Nanobody edits against a PepSY domain-containing protein

The site on this PepSY domain-containing protein from Actinomycetota posed a mixed chemical problem. Its strands exposed aromatic and aliphatic side chains among acids and amides, so a binder had to cover greasy surface while leaving nearby polar groups with partners or water. All structures and outcomes here were computed, and none was tested experimentally.

Target sequence: MFEAVEFIEIQEEGRPNPTPSERVLGTFADEQEAVAVGRAAKDQFHSEGRAEYAWWVVRNQGAQLANWIADSSNNQEFVLDLRTGQLVEVE

Starting nanobody: QVQLVESGGGLVQAGGSLRLSCAASGSISSFLRVGWYRQAPGKQRELVAAITSRGNLKYADSVKGRFTLSRDNAKNTVYLQMNSLKPEDTAVYYCNVIADRFYWGQGTQVTVSS

Predicted starting complex, target first:
Amino acid sequence: MFEAVEFIEIQEEGRPNPTPSERVLGTFADEQEAVAVGRAAKDQFHSEGRAEYAWWVVRNQGAQLANWIADSSNNQEFVLDLRTGQLVEVE
Amino acid sequence: QVQLVESGGGLVQAGGSLRLSCAASGSISSFLRVGWYRQAPGKQRELVAAITSRGNLKYADSVKGRFTLSRDNAKNTVYLQMNSLKPEDTAVYYCNVIADRFYWGQGTQVTVSS
């Protein structure tokens, strides 16, 4: 089973690594369904213009299979390249 | 899991210089982005300087020409050379890494007296 998960990190003065909020977006038998849900959550976060730091993962038994990272303070986004297994900067 | 430890902060007169260091537990050559943010009291954290894995350098406009980001891959260390410091540069400076997620150091205080 593949799990799509959202992590949001609200930066607090003096606490740069607070525990991120974790929200399971869904669990799927099909990896591509989980990927689509993760991507949609990332796109919604960007469309809302939020100033938080966020990342989304698709995972199976702890192995991360897809990853999106948004730094809205810099309008930067990174995506896991499934062919190489490396995160790739978008832009 | 990436751990980051900053050092080199302190009190300095306006016009002075400081060099910040960030030691990383992982290989900095494998990170997507390594850099520095700062946060003044009551303000949001802002990017100061960063370098991506592709070698793209980015500086905040307020520090261009005064601050220089560099890295030493053999020591797994990122540096921020801060010259011509101003009272407006007073903040806690945080090392930041993007790998599989955001990672931050605990911060080092920089105070620039007028």
């Amino acid at each position: 089973m593949f799990e799509a998960v959202e992590f949001i990190e609200i930066q607090e003065e003096g606490r740069p690594n607070p525990t991120p909020s974790e929200r399971v977006l869904g669990t799927f038998a099909d990896e591509q369904e989980a990927v689509a849900v993760g991507r949609a959550a990332k796109d919604q976060f960007h469309s809302e213009g939020r100033a938080e730091y966020a990342w989304w993962v698709v995972r199976n038994q702890g192995a991360q299979l897809a990853n999106w990272i948004a730094d809205s303070s810099n309008n930067q986004e990174f995506v896991l390249d499934l062919r190489t297994g490396q995160l790739v900067e978008v832009e | 899991q990436v751990q980051l430890v900053e050092s080199g902060g302190g009190l300095v007169q306006a016009g002075g210089s400081l060099r910040l260091s960030c030691a990383a537990s992982g290989s900095i050559s494998s990170f997507l982005r390594v850099g520095w943010y700062r946060q003044a009291p009551g303000k949001q954290r802002e990017l100061v300087a960063a370098i991506t894995s592709r070698g793209n350098l980015k500086y905040a406009d307020s520090v261009k020409g005064r601050f220089t980001l560099s890295r030493d891959n053999a020591k797994n260390t990122v540096y921020l050379q801060m010259n011509s410091l101003k009272p407006e540069d007073t903040a806690v400076y945080y090392c930041n890494v993007i790998a599989d997620r955001f990672y931050w150091g605990q911060g080092t205080q920089v105070t620039v007296s007028s």

Numbering is sequential along each chain. In the starting model, the binder's CDR3 residues Ile98 and Phe102 together covered target Tyr53, Trp55, Ile69 and Phe78, while its Arg101 paired with target Glu9. CDR1 and the framework added further contacts. Each mutant was made from, and compared with, the best design so far, called the template.

I98L/Y103N underperformed in silico. In the template, CDR3 Ile98 lay against target Ile69 and Phe78, while Tyr103 in the same loop had no lasting partner. Moving the branch point at position 98 may have spoiled the fit, but the mutant could not be placed reliably.

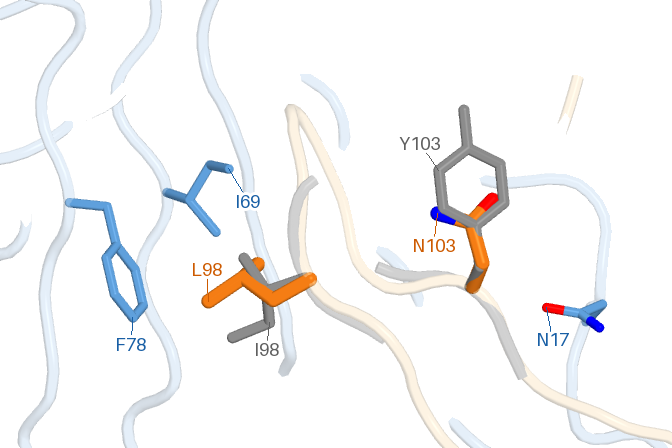
I98L/Y103N overlaid on the template pose near target Asn17, Ile69 and Phe78, with old side chains gray, new ones orange and target residues blue. These views use one predicted model apiece and draw its polar contacts as dashes; the text counts only contacts that most of the models share.

A99L/D100E was predicted to improve binding and became the template. In CDR3, Leu99 grazed target Leu87 as well as Ile69, which alanine had already reached. Glu100 exchanged the aspartate's backbone hydrogen bond to target Asn67 for light contact with Trp55, Ala66, Ile69 and Leu87. Longer reach may have helped, though such faint contacts explain little.

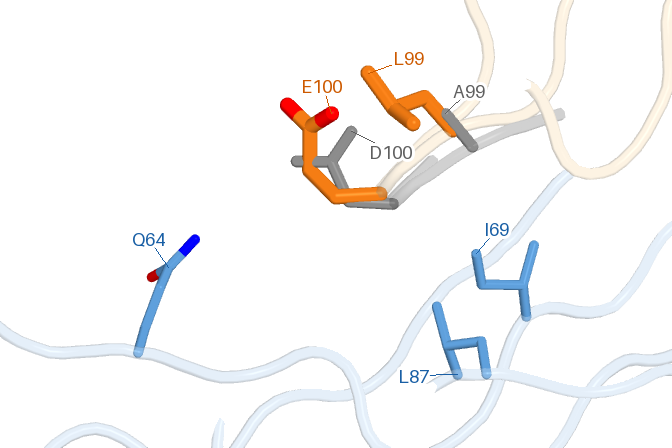
A99L/D100E with target Gln64, Ile69 and Leu87.

With F31L/L32D, predicted affinity increased, and both CDR1 edits were kept. Leu31 settled against target Gln86, where phenylalanine had found no steady partner, while Asp32 gave up leucine's packing on target Phe78 and Leu87. Binder Arg33 and Ile98, respectively, took over those surfaces, perhaps offsetting the loss. Arg33 lost its salt bridge to target Asp71, and binder Glu100 gained a backbone hydrogen bond to Asn67.

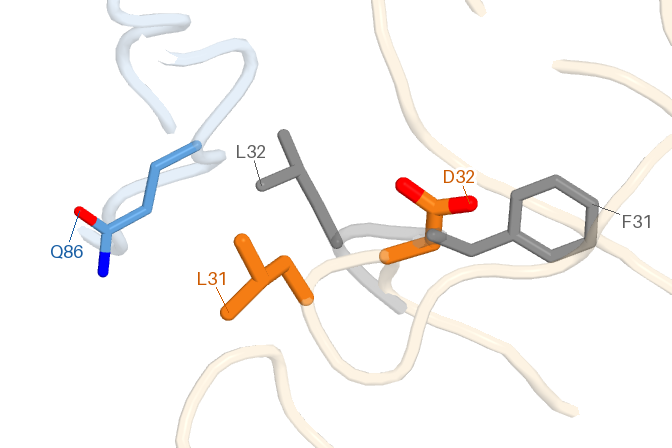
F31L/L32D beside target Gln86, with the old binder overlaid on the new pose.

S53F/L99T was expected to hurt badly. CDR2 Ser53 had hydrogen-bonded to the backbone of target Leu87, whereas phenylalanine, lacking a hydroxyl, only rested against Gln86 and Leu87. Binder Thr99 no longer brushed target Leu80 or Gly85, and the bond from binder Glu100 to Asn67 disappeared.

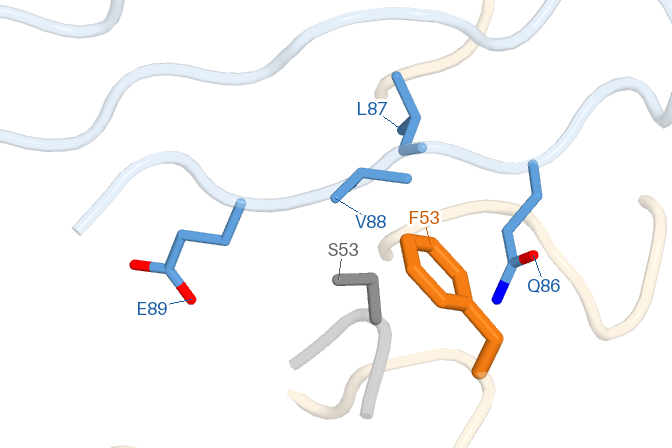
S53F with target Gln86, Leu87, Val88 and Glu89.

R33Q/Y103N was predicted to impair binding severely. CDR1 Arg33 had bonded to target Gln76 and lain against Phe78. In a shifted pose, the shorter glutamine met the target's Gly85 backbone, Gln86 and Leu87 instead, and binder Asn103 lost tyrosine's faint contact with Asn17. A new salt bridge from framework Arg45 to target Glu9 apparently did not compensate.

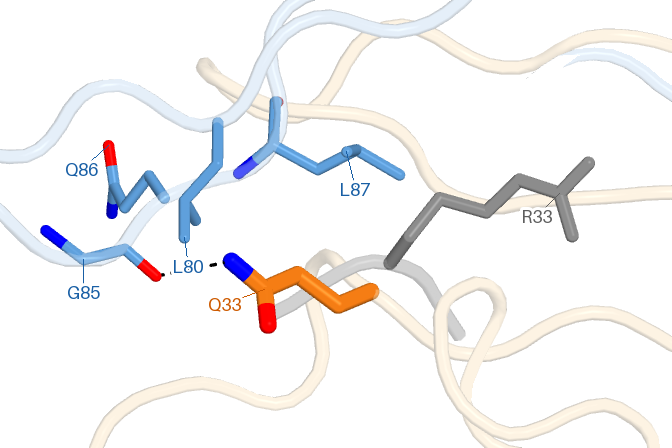
R33Q near target Leu80, Gly85, Gln86 and Leu87, with the old binder overlaid on the new pose.

I98L/Y103G underperformed by a wide margin in silico and gave no dependable pose. Binder Ile98 now touched target Ile69, Phe78 and Leu87, while binder Tyr103 only skimmed Asn17. Leucine may have fitted this patch poorly, or glycine may have loosened CDR3.

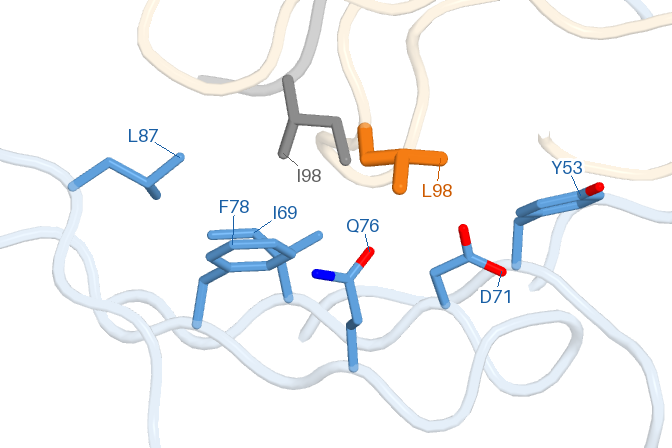
I98L overlaid on the template pose with target Tyr53, Ile69, Asp71, Gln76, Phe78 and Leu87.

For L31A/E100Q, predicted affinity decreased sharply. The binder's small Ala31 no longer reached target Gln86, and its Gln100 made only glancing contacts, without the backbone bond to Asn67. Binder Asp32 picked up target Leu87, but binder Ile98 lost Ile69 and Leu87, suggesting that the disturbance spread to the hydrophobic patch.

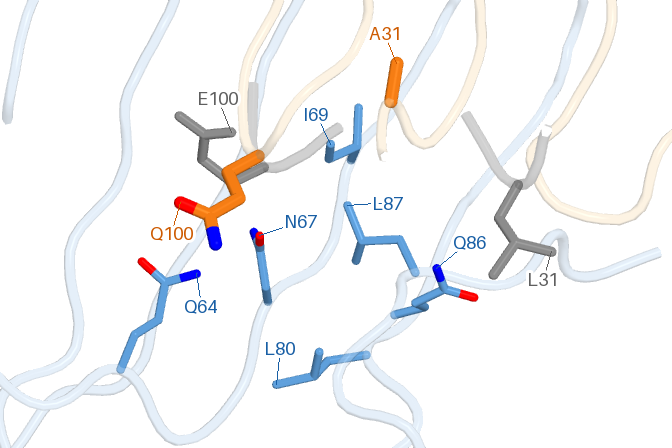
L31A/E100Q with target Gln64, Asn67, Ile69, Leu80, Gln86 and Leu87.

L31F/K58I was predicted to be very harmful. Binder Leu31 had rested on target Gln86, and CDR2 Lys58 had scarcely reached target Gln76. Phenylalanine had made no steady contact at position 31 in the starting design, but this mutant's placement was too uncertain to blame either edit.

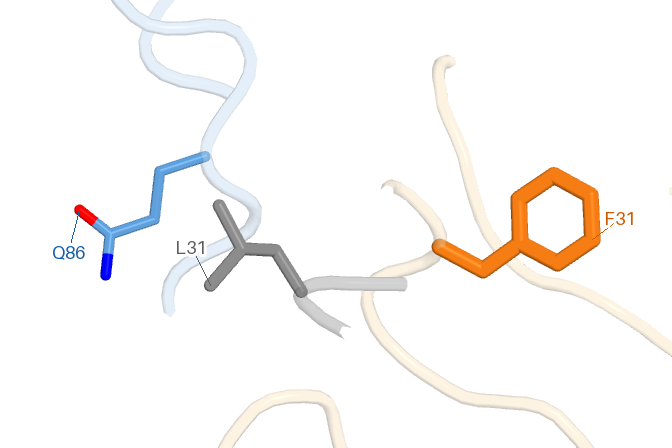
L31F overlaid on the template pose beside target Gln86.

R33T/F102L was expected to hurt greatly. Binder Phe102 had spanned target Tyr53, Trp55, Ile69, Ala70 and Asp71, whereas leucine, without the broad ring, kept only Trp55 and Ile69. Binder Thr33 lost arginine's bond to target Gln76 and merely grazed Phe78 and Leu87. The pose shifted, breaking framework hydrogen bonds to target Asp71 and Glu13.

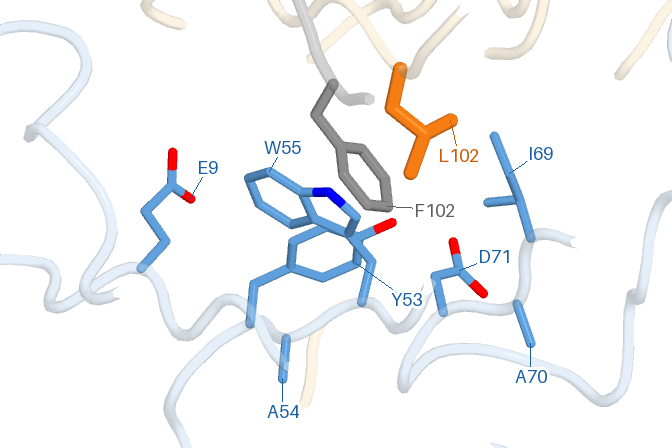
F102L with target Glu9, Tyr53, Ala54, Trp55, Ile69, Ala70 and Asp71.

T52A/E100D brought a large decrease in predicted affinity. CDR2 position 52 had no steady partner before or after, and binder Asp100 kept the backbone bond to target Asn67. Binder Leu31 slipped off target Gln86, but the contacts did not account for so large a drop.

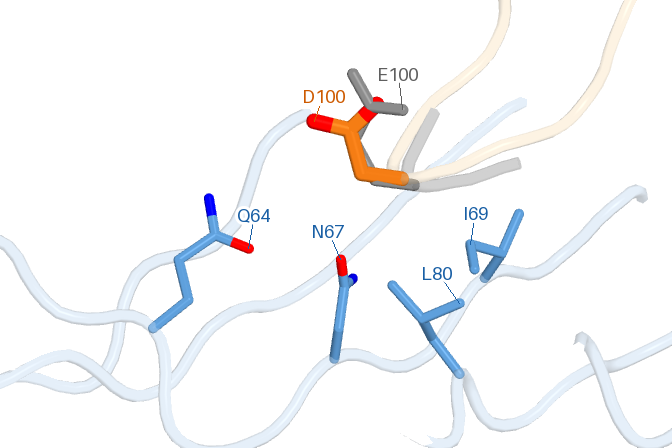
E100D with target Gln64, Asn67, Ile69 and Leu80.

S53D/R101Y was predicted to impair binding greatly, and no trustworthy pose emerged. CDR3 Arg101 had formed a salt bridge with target Glu9 and lain against Trp55, and tyrosine could not supply that charge. Aspartate, unlike binder Ser53, had no hydroxyl to offer the target's Leu87 backbone.

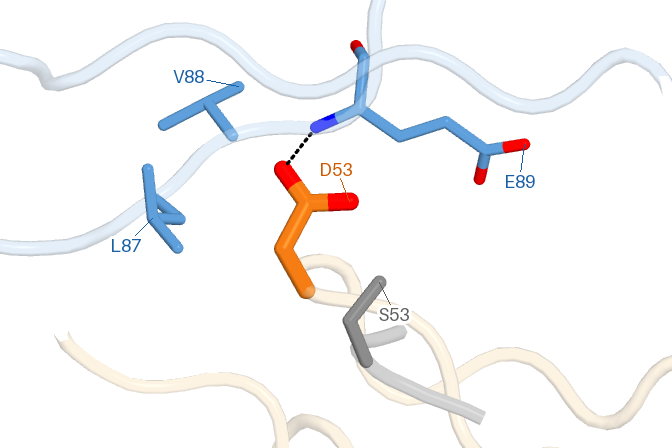
S53D with target Leu87, Val88 and Glu89.

S53G/R101Y underperformed heavily in silico, also without a reliable pose. Glycine removed the serine side chain from beside target Leu87, and tyrosine again removed the charge facing target Glu9. The shared edit made the loss of binder Arg101 a plausible cause, although it was never tested alone.

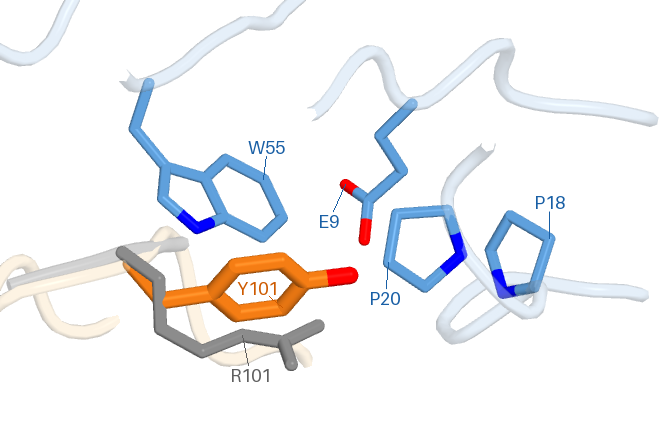
R101Y overlaid on the template pose with target Glu9, Pro18, Pro20 and Trp55.

K58L/E100D was predicted to be strongly harmful. The binder moved, its Leu58 brushing target Glu89 where lysine had brushed Gln76. Its Asp100 left target Asn67 for a salt bridge with Arg59 and a backbone bond with Gln64. These gains seemingly mattered less than CDR1's lost contacts with target Gln76, Phe78 and Gln86.

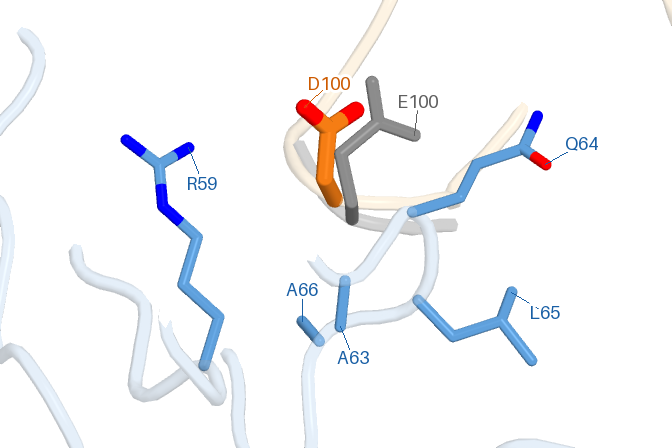
E100D near target Arg59, Ala63, Gln64, Leu65 and Ala66, with the old binder overlaid on the new pose.

With L99Y/F102L, predicted affinity decreased steeply. Binder Leu99 had lightly touched target Ile69, Leu80, Gly85 and Leu87, and tyrosine may have crowded that space. Losing the binder's Phe102 ring from target Tyr53 and Trp55 was another possible cause, but the pose was too uncertain to tell.

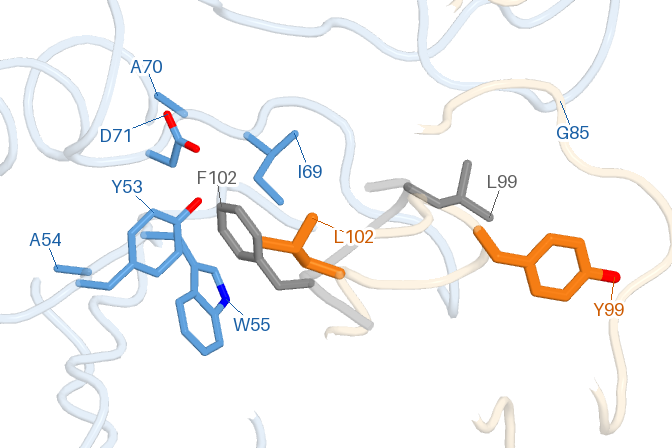
L99Y/F102L with target Tyr53, Ala54, Trp55, Ile69, Ala70, Asp71 and Gly85.

E100Q/F102I was expected to hurt severely and could not be positioned with confidence. It neutralized binder Glu100, whose backbone had bonded to target Asn67, and replaced the flat ring of binder Phe102 with a branched chain. As with leucine, hydrophobicity alone may have been insufficient at position 102.

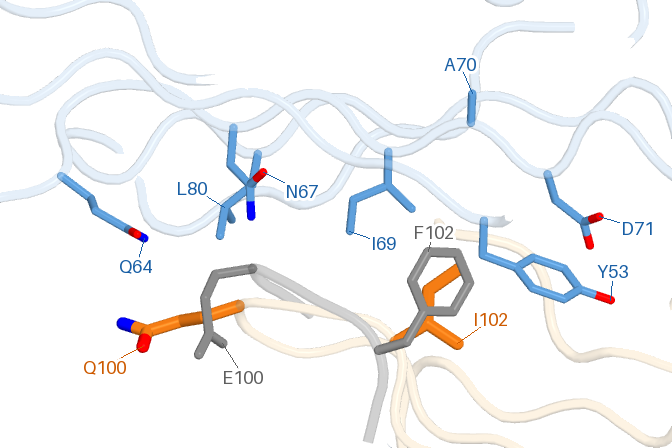
E100Q/F102I with target Tyr53, Gln64, Asn67, Ile69, Ala70, Asp71 and Leu80.

T52N/L99K outperformed the template in silico and replaced it. The amide of CDR2 Asn52 hydrogen-bonded to target Glu89, where threonine had found no partner, while binder Lys99 only grazed Ile69 and Leu87. Binder Ser53 added a hydrogen bond and packing with target Gln86, and binder Leu31 paired backbone to backbone with Leu87. This polar network plausibly explained the gain, though neither edit was isolated.

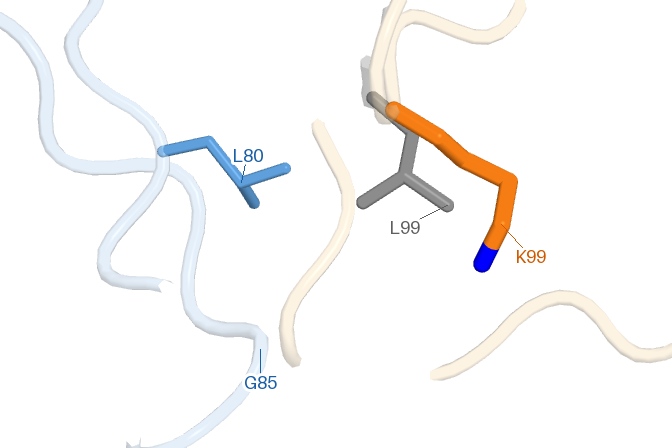
L99K with target Leu80 and Gly85.

S53A/Y103F was predicted to impair binding. Each edit removed a hydroxyl. Binder Ala53 lost serine's hydrogen bonds to target Gln86 and the Leu87 backbone, and neighboring Asn52 let go of target Glu89, suggesting that these bonds supported one another. Binder Phe103 lost only a faint contact with target Asn17.

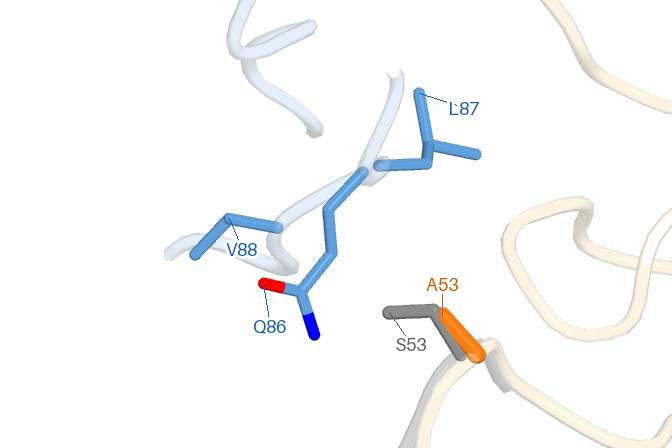
S53A with target Gln86, Leu87 and Val88.

L31M/R33Q underperformed greatly in silico. Binder Leu31 had fitted against target Gly85 and Gln86 and bonded to the Leu87 backbone, while binder Arg33 held Gln76 and Phe78. Flexible methionine and shorter, neutral glutamine may have weakened both CDR1 footholds, but there was no reliable pose to confirm it.

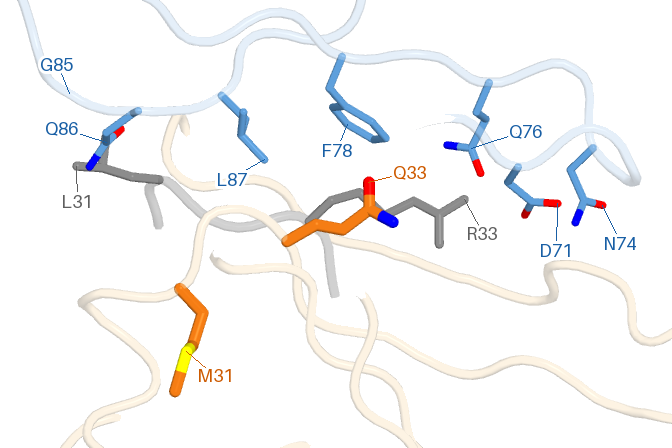
L31M/R33Q with target Asp71, Asn74, Gln76, Phe78, Gly85, Gln86 and Leu87.

The best design carried F31L/L32D/T52N/A99K/D100E. It far outperformed the starting nanobody in silico, and its interface was predicted with confidence.

Final sequence: QVQLVESGGGLVQAGGSLRLSCAASGSISSLDRVGWYRQAPGKQRELVAAINSRGNLKYADSVKGRFTLSRDNAKNTVYLQMNSLKPEDTAVYYCNVIKERFYWGQGTQVTVSS

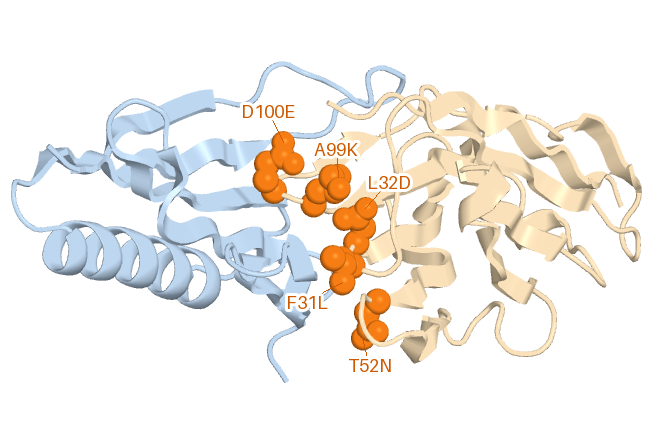
The final complex, with the target pale blue, the binder pale orange and side chains that differ from the start as orange spheres.

The predictions favored a binder with shape-matched hydrophobic residues in CDR3: isoleucine at 98 against target Ile69, Phe78 and Leu87, and phenylalanine at 102 across target Tyr53, Trp55 and Ile69 through Asp71. They also favored arginines at 33 and 101, each combining a polar partner on the target (Gln76 or Glu9) with an aromatic one (Phe78 or Trp55). Along the target's Gly85 to Glu89 stretch, the preferred binder residues were Leu31 for packing and the small, polar Asn52 and Ser53 for hydrogen bonds. Glutamate was preferred at 100, while the lightly engaged position 99 accepted leucine or lysine. The unedited framework, notably Tyr37, Arg45 and Trp104, supplied further contacts.

The predictions disfavored mutants that removed the binder's ring at 102, either arginine or the hydroxyl at 53, as well as those that replaced its Leu31, Ile98 or Glu100. Mutants that changed binder Lys58 or Tyr103 also fared poorly, despite those residues' faint contacts, and new salt bridges never rescued a shifted pose. Because every edit came paired with another, these preferences for single positions remain inferences.